# Reading a nanobody interface on aconitate hydratase

A tyrosine sits on a loop of aconitate hydratase from Lysinibacillus, with several side chains of a nanobody gathered around its ring. Nearby strands and helices make up the rest of the site.

Target sequence: MISFEQRRLLHKFVVYDMAVQSLQRDYKVIENLKMSKVYLPILDKLLDDISQECYNAKRLLAKDKIRVVKWEKKCEYFSDLTVATAGEDLVLTYANQALKTQVEKLLLSHQNK

Starting nanobody: EVQLVESGGGLVQPGGSLRLSCAASGFTLSYLYDSWVRQAPGKGLEWVAVIDGADGSTDYVDSVKGRFTISRDNAKKSLYLQMNSLRAEDTAVYYCARFSDDDDPWGTLNNVVRGQGTLVTVSS

Folding the sequences together gives this model.
């Protein structure tokens, strides 16, 4: 088992990692828009900020021998996250919409920086 | 704050049927979907069935498709799981769980609001 604080840090990493992936997908869409020169610097700023926090969380987790192994979408509603720990592997089943809501909140909070 | 109470578990022979009930009480500001989750002896939690809060669409884990049916009665604030053609591997404690927007700080089955559970034992 992992501690409450380790679980909190793991969750932060998951949310930030998904935000990075979402921004990377949006980048591919936005780079083809006519006004892309206006939008892409905004995405670059967000990516830089959130990637830095994502990397920091991953590094701190690794010090505790906690590593995300894989993410597997099981259906429209649930996904499984497999986590290697110092003990036994852990499988966390996430509700997809709840996670999406937290990613949206994260992105919104960074737009004002 | 919502309270969930499961009932309807018991001992049944393979091939038998049971109907589980979940009574919800209290306040739910904005829920996304309801689910039945189960925990077999010595195993972790797994979702079994889900029903969408908005459009009522349902889905099931492959091992129970065609055998289990989730349903909801909004007037009675109740969730149901009809379990048919039960097998030994369906033996578990069954929980009803409610996923909501801002009331789910982790978004995972291990931390979701759920009841105390009801035991289903499938044995010869």
């Amino acid at each position: 088992m992992i501690s409450f604080e380790q679980r909190r840090l793991l969750h932060k990493f998951v949310v930030y990692d998904m935000a990075v992936q979402s921004l990377q997908r949006d980048y591919k869409v936005i780079e083809n828009l006519k006004m892309s020169k206006v939008y892409l610097p905004i995405l670059d700023k967000l990516l830089d900020d959130i990637s830095q926090e994502c990397y920091n969380a991953k590094r701190l987790l690794a010090k505790d021998k906690i590593r995300v192994v894989k993410w597997e979408k099981k259906c429209e509603y649930f996904s499984d996250l497999t986590v290697a720990t110092a003990g036994e592997d852990l499988v966390l089943t996430y509700a997809n919409q709840a996670l999406k809501t937290q990613v949206e909140k994260l992105l919104l909070s960074h737009q004002n920086k | 704050e919502v309270q969930l109470v499961e009932s309807g578990g018991g001992l049944v022979q393979p091939g038998g049927s049971l109907r589980l009930s979940c009574a919800a009480s209290g306040f739910t500001l904005s829920y996304l979907y309801d689910s039945w989750v189960r925990q077999a002896p010595g195993k972790g939690l797994e979702w079994v069935a889900v029903i969408d809060g908005a459009d009522g669409s349902t889905d099931y884990v492959d091992s129970v498709k065609g055998r289990f049916t989730i349903s909801r009665d909004n007037a009675k604030k109740s969730l149901y799981l009809q379990m048919n053609s039960l097998r030994a591997e369906d033996t578990a404690v069954y929980y009803c769980a409610r996923f909501s927007d801002d009331d789910d700080p982790w978004g995972t089955l291990n931390n979701v609001v759920r009841g105390q559970g009801t035991l289903v034992t499938v044995s010869s």

Every structure and outcome here is computed, and none is measured in an experiment. Residues are numbered sequentially along each chain, without an antibody numbering scheme. Each design is compared with the current lead, the best sequence up to that point.

## CDR1 beside a target helix

With L32Y, predicted affinity for the target rises sharply over that of the starting nanobody. Leu32, in CDR1, rests against target Gln97 and Ala98, and tyrosine keeps those partners, perhaps covering the helix more fully with its broad ring. Elsewhere, binder Asp101 gains a salt bridge to target Lys105, while hydrogen bonds from binder Tyr33 to the target Asn96 backbone and from binder Asp52 to target Tyr77 disappear. This design becomes the current lead.

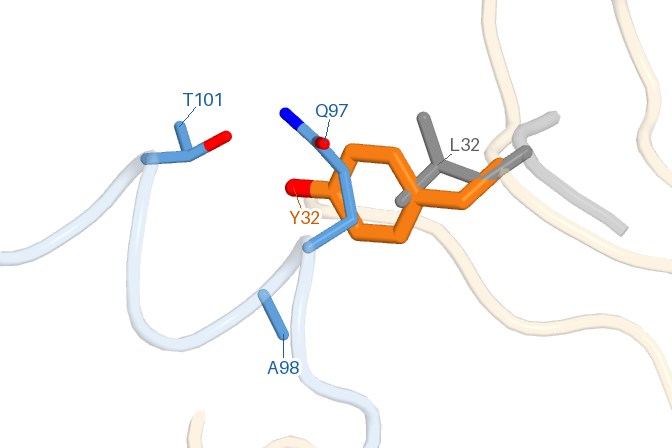
L32Y beside target Gln97, Ala98 and Thr101, with the old side chain in gray, the new one in orange and target residues in blue. Dashes in these pictures mark polar contacts in a single prediction; the text follows the consensus of the predictions, so the two can differ.

## CDR3 along strand and helix

For L109D, the computed binding outlook is strongly negative. Leu109, in CDR3, lies against target Thr93, and their backbones share a hydrogen bond. With aspartate, the nanobody cannot be placed reliably. A likely reason is that a short, charged group replaces nonpolar packing and is costly to shield from water. Leucine stays.

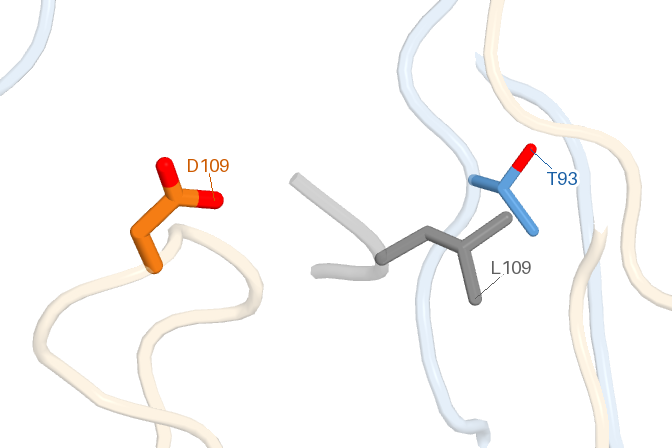
L109D near target Thr93, with the variant laid onto the earlier design's pose.

The expectation is that W106F and N110E together strengthen binding. In CDR3, Phe106 keeps the tryptophan's contacts with target Phe4, Arg7, Arg8 and His11. Binder Asn110 has no stable partner, whereas glutamate pairs its negative charge with target Arg7. That salt bridge is a tempting explanation, but neither swap is tested alone. Both enter the current lead.

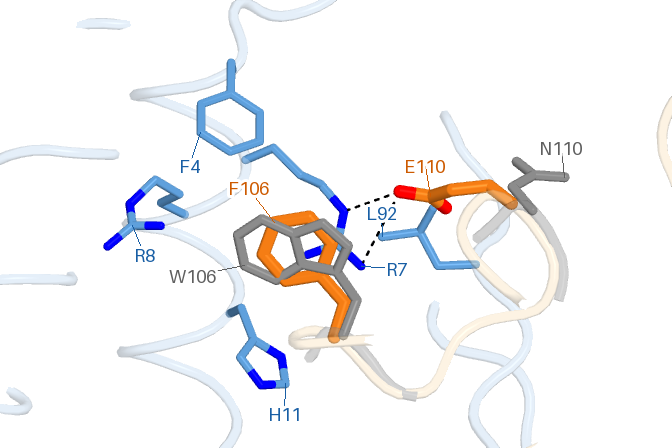
W106F and N110E with target Phe4, Arg7, Arg8, His11 and Leu92.

## From the rim to the centre

S30D is predicted to leave the complex about as stable as before. Neither serine nor aspartate at this CDR1 position makes a lasting contact with the target, so the added charge seems to have little to act on. The swap is not kept.

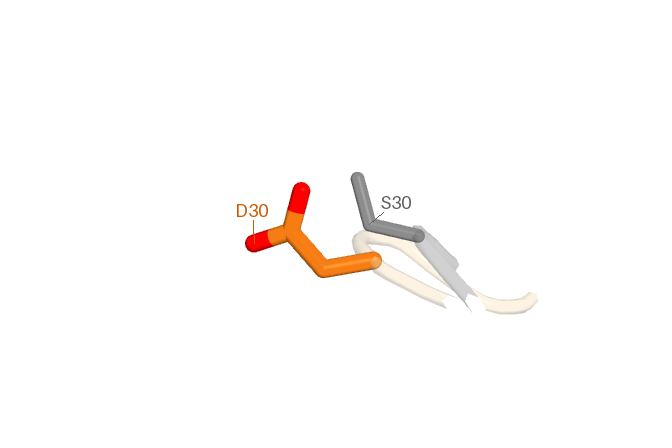
S30D, with no target residue close enough to be drawn.

With Y33Q and P105G, the modelled binder falls far short of the current lead. Tyr33, in CDR1, nestles among target Tyr77, Phe78, Ala95 and Gln97 and hydrogen-bonds to the Gln97 backbone. The backbone of Pro105, in CDR3, bonds to target His11 and Gln102. The variant has no dependable binding geometry. Losing the aromatic ring could be responsible, as could trading rigid proline for flexible glycine, and both swaps are dropped.

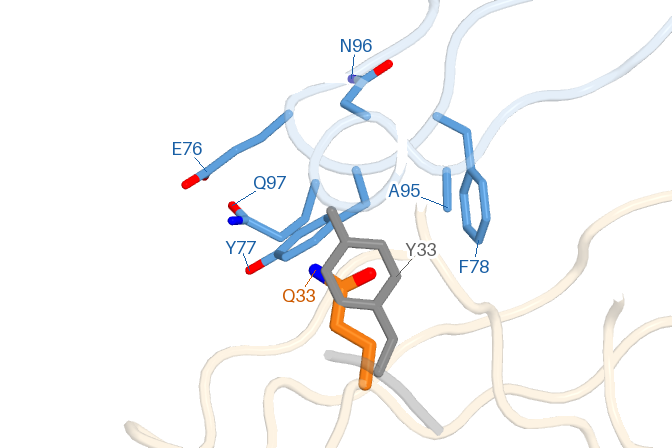
Y33Q overlaid on the earlier pose, among target Tyr77, Phe78, Ala95 and Gln97.

For S35D with G107R, the prediction is much worse binding. Ser35, in CDR1, only grazes target Phe78, while Gly107, in CDR3, makes a backbone hydrogen bond with target Ala95. No convincing arrangement emerges for the variant. Aspartate may be unwelcome beside a nonpolar ring, or arginine may not fit where the backbones meet. The current lead stands.

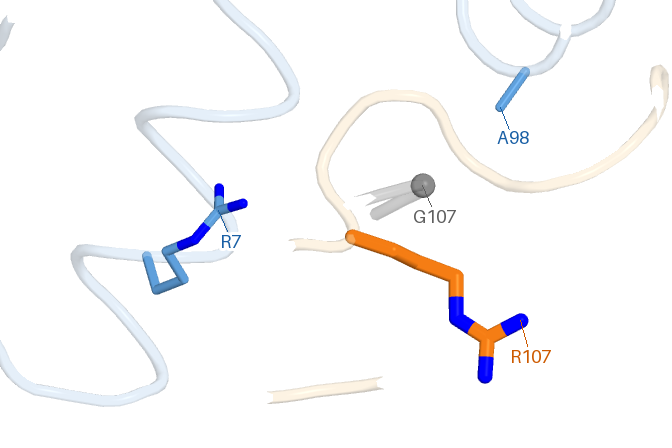
G107R overlaid on the earlier pose, near target Arg7 and Ala98.

## Where the backbones pair

After L109I, predicted affinity stays near that of the current lead. Isoleucine preserves leucine's packing and backbone bond with target Thr93 and also reaches target Phe78, while the salt bridge from binder Glu110 to target Arg7 is lost. Either hydrophobic isomer appears to serve, and leucine is retained.

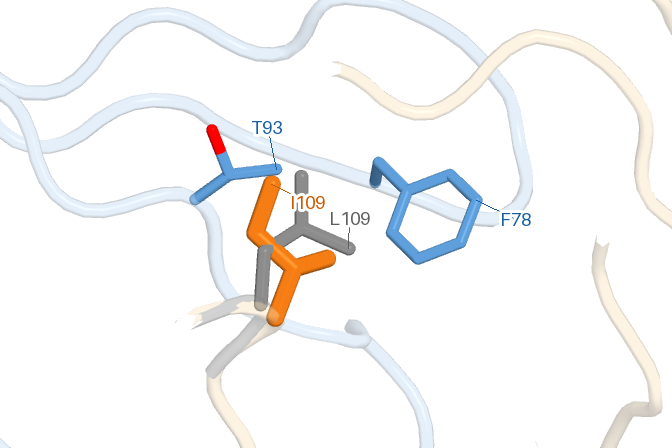
L109I beside target Phe78 and Thr93.

The modelled outlook for L109S is decidedly negative. Where leucine holds against target Thr93, the serine variant yields no trustworthy placement, and it is set aside. Serine is uncharged, so charge cannot be the whole problem at binder position 109. Taken together, the variants suggest that the backbone pairing needs support from a sizeable nonpolar side chain.

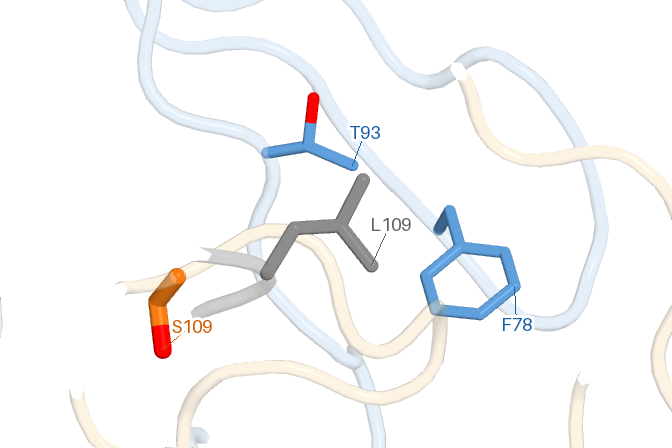
L109S overlaid on the earlier pose, beside target Phe78 and Thr93.

G107L is expected to weaken binding. Leucine keeps glycine's backbone bond to target Ala95 and adds contacts with target Ala98 and Gln102. Meanwhile, binder Glu110 gives up its salt bridge with target Arg7 and settles against target Leu92. Making room for a side chain may cost the loop more than the new packing returns. Glycine remains.

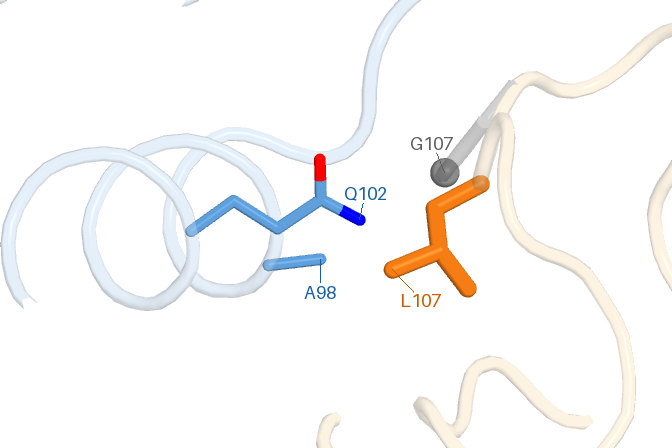
L107 in the G107L design, facing target Ala98 and Gln102.

## CDR2 at the target loop

In the prediction, S57V leaves the stability of the complex essentially unchanged. Ser57, in CDR2, hydrogen-bonds to target Tyr77, whereas valine has no hydroxyl and merely brushes it. Binder Thr108 and Glu110 also lose their polar links to target Arg7. Such bonds may be worth little on balance, since water can satisfy the same groups. Serine is kept.

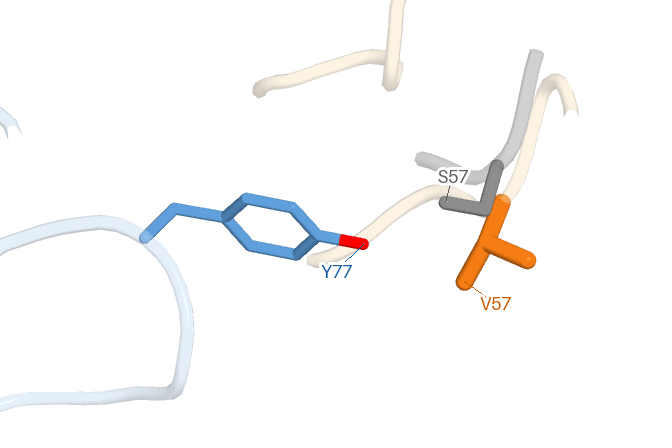
S57V next to target Tyr77.

## CDR3 around target His11, Tyr94 and Ala95

With T108L, the binder is predicted to outperform the current lead. Thr108, in CDR3, hydrogen-bonds to target Arg7 and touches target Thr93 and Tyr94. Leucine instead lies against target His11 and Tyr94. Binder Phe106 also leaves target Phe4 and picks up target Val15, Tyr94 and Gln102.

The resulting hydrophobic cluster plausibly outweighs the polar losses, which include the salt bridge from binder Asp101 to target Lys105 and the backbone bond from binder Pro105 to target His11. T108L is carried forward.

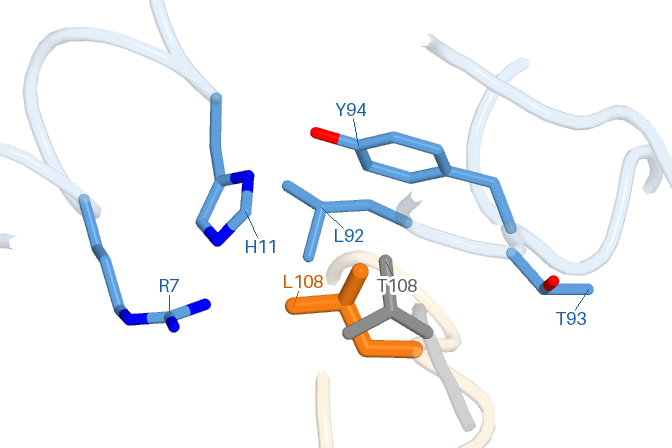
T108L among target Arg7, His11, Leu92, Thr93 and Tyr94.

For F99R with L108I, the computed verdict is far worse. In CDR3, Phe99 covers target Phe78 and Ala95, and Leu108 meets target His11 and Tyr94. The variant cannot be positioned with confidence. Arginine would bring charge into a nonpolar patch, and isoleucine branches closer to the backbone than leucine does. Either could disturb the fit, and neither is adopted.

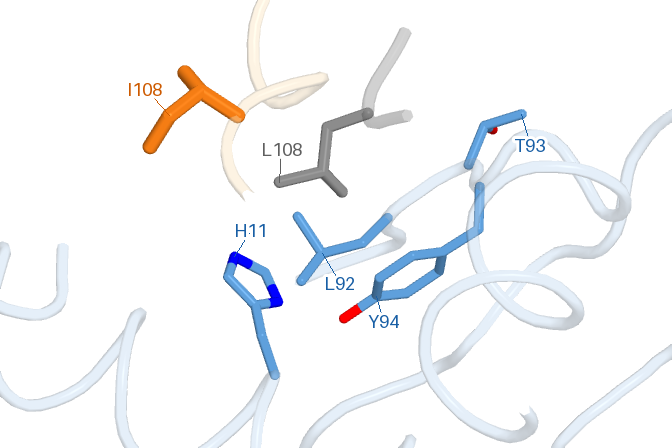
L108I overlaid on the earlier pose, near target His11, Leu92, Thr93 and Tyr94.

Following G107A, predicted affinity drops steeply. The backbone bond to target Ala95 survives, and the added methyl group touches target Ala98 and Leu99. Binder Tyr33, however, loses its hold on target Ala95 and Gln97. New hydrogen bonds from binder Tyr32 to target Thr101 and from binder Asp52 to target Tyr77 apparently do not compensate.

Glycine stays in the current lead, and having no side chain probably lets it seat the loop closely. Bulk alone does not explain why alanine fares worse than leucine, although the two are tried in different leads.

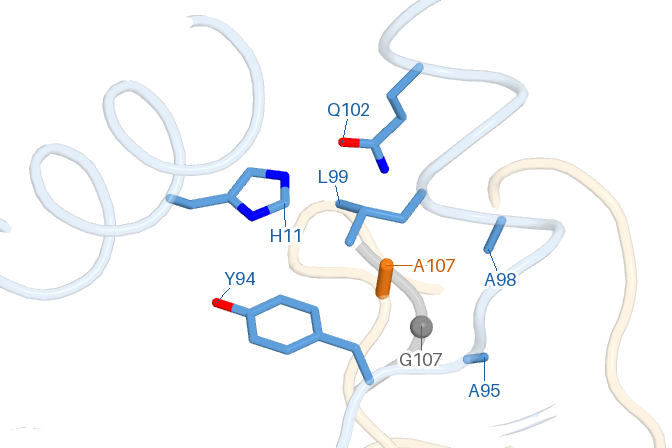
G107A among target His11, Tyr94, Ala95, Ala98, Leu99 and Gln102.

F106D with L108D has a very poor predicted binding outlook. Binder Asp106 touches and hydrogen-bonds to target His11 but lacks phenylalanine's contacts with target Val15, Tyr94 and Gln102. Binder Asp108 stays against target Tyr94, loses His11 and forms a salt bridge with target Arg7, which no longer pairs with binder Glu110. The bond from binder Ser57 to target Tyr77 also goes. The new polar contacts seem a poor substitute for the hydrophobic cluster, and the pair is discarded.

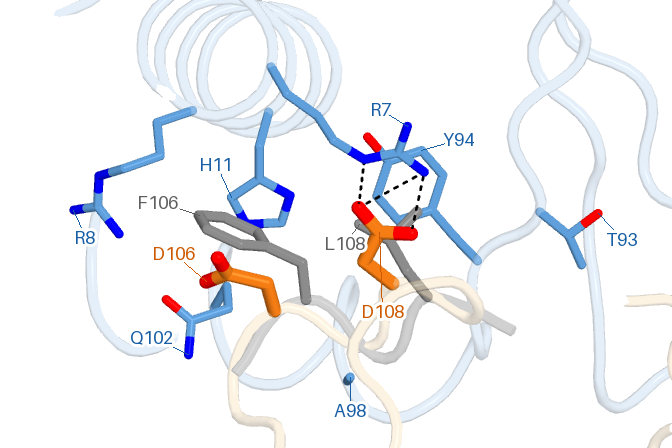
F106D and L108D near target Arg7, His11, Tyr94 and Gln102.

The expectation for F106H is greatly weakened binding. Histidine still meets target His11, and its backbone bonds to target Gln102, but phenylalanine's packing against target Val15, Tyr94 and Gln102 is gone. Binder Tyr32 gains a bond to target Thr101 and binder Leu108 reaches target Leu92, while binder Ser57 releases target Tyr77. Since both tryptophan and phenylalanine are accommodated here, the position seems to need a ring that is hydrophobic as well as aromatic. Phenylalanine stays.

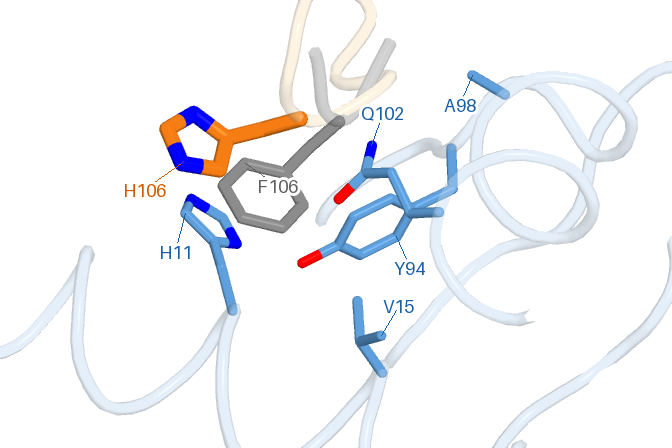
F106H among target His11, Val15, Tyr94, Ala98 and Gln102.

## Beside target Tyr77

D52L is predicted to destabilize the complex. Asp52, in CDR2, makes only glancing contact with target Tyr77, whereas leucine packs against it, so the contacts do not explain the loss. The current lead keeps aspartate.

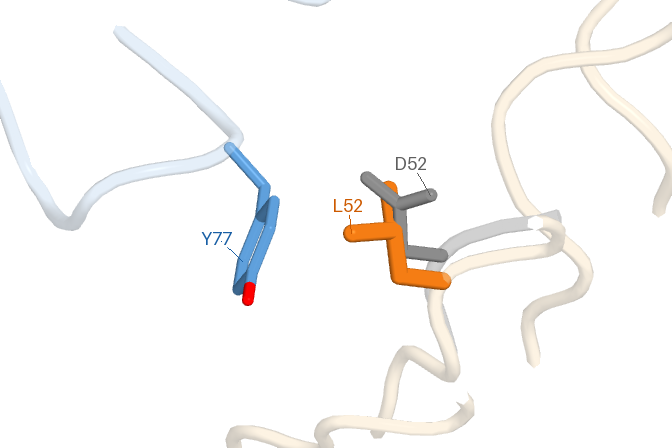
D52L beside target Tyr77.

## The whole interface

The best design overall carries L32Y, W106F, T108L and N110E. It is predicted to bind far better than the starting nanobody, with moderate confidence in the modelled interface.

Final nanobody: EVQLVESGGGLVQPGGSLRLSCAASGFTLSYYYDSWVRQAPGKGLEWVAVIDGADGSTDYVDSVKGRFTISRDNAKKSLYLQMNSLRAEDTAVYYCARFSDDDDPFGLLENVVRGQGTLVTVSS

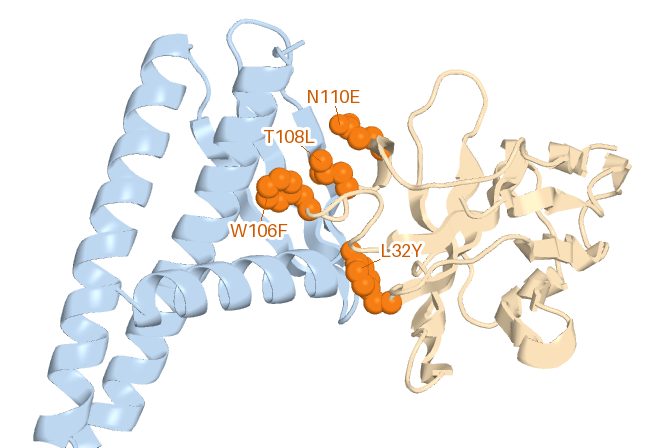
The final complex, with the target in pale blue, the binder in pale orange and side chains that differ from the start as orange spheres.

The predictions favor aromatic and nonpolar cover around target Tyr77, Phe78 and Ala95, supplied by binder Tyr33, Trp47, Val50 and Phe99, with binder Tyr32 against the adjoining helix. In CDR3, they favor backbone pairing with target Ala95 and Thr93, through glycine at binder position 107 and leucine or isoleucine at 109. Binder Phe106 and Leu108 provide hydrophobic packing around target His11 and Tyr94. Binder Glu110 complements target Arg7, though designs that lose this salt bridge can fare about as well, and binder positions 30 and 57 tolerate the swaps tried.

On the binder, the predictions argue against a side chain at 107, small polar or charged residues at 109, a polar ring at 106 and leucine at 52. Less directly, the paired swaps also caution against removing the ring at 33 or putting charge at 99, 106 or 108, where this target appears to want close nonpolar packing.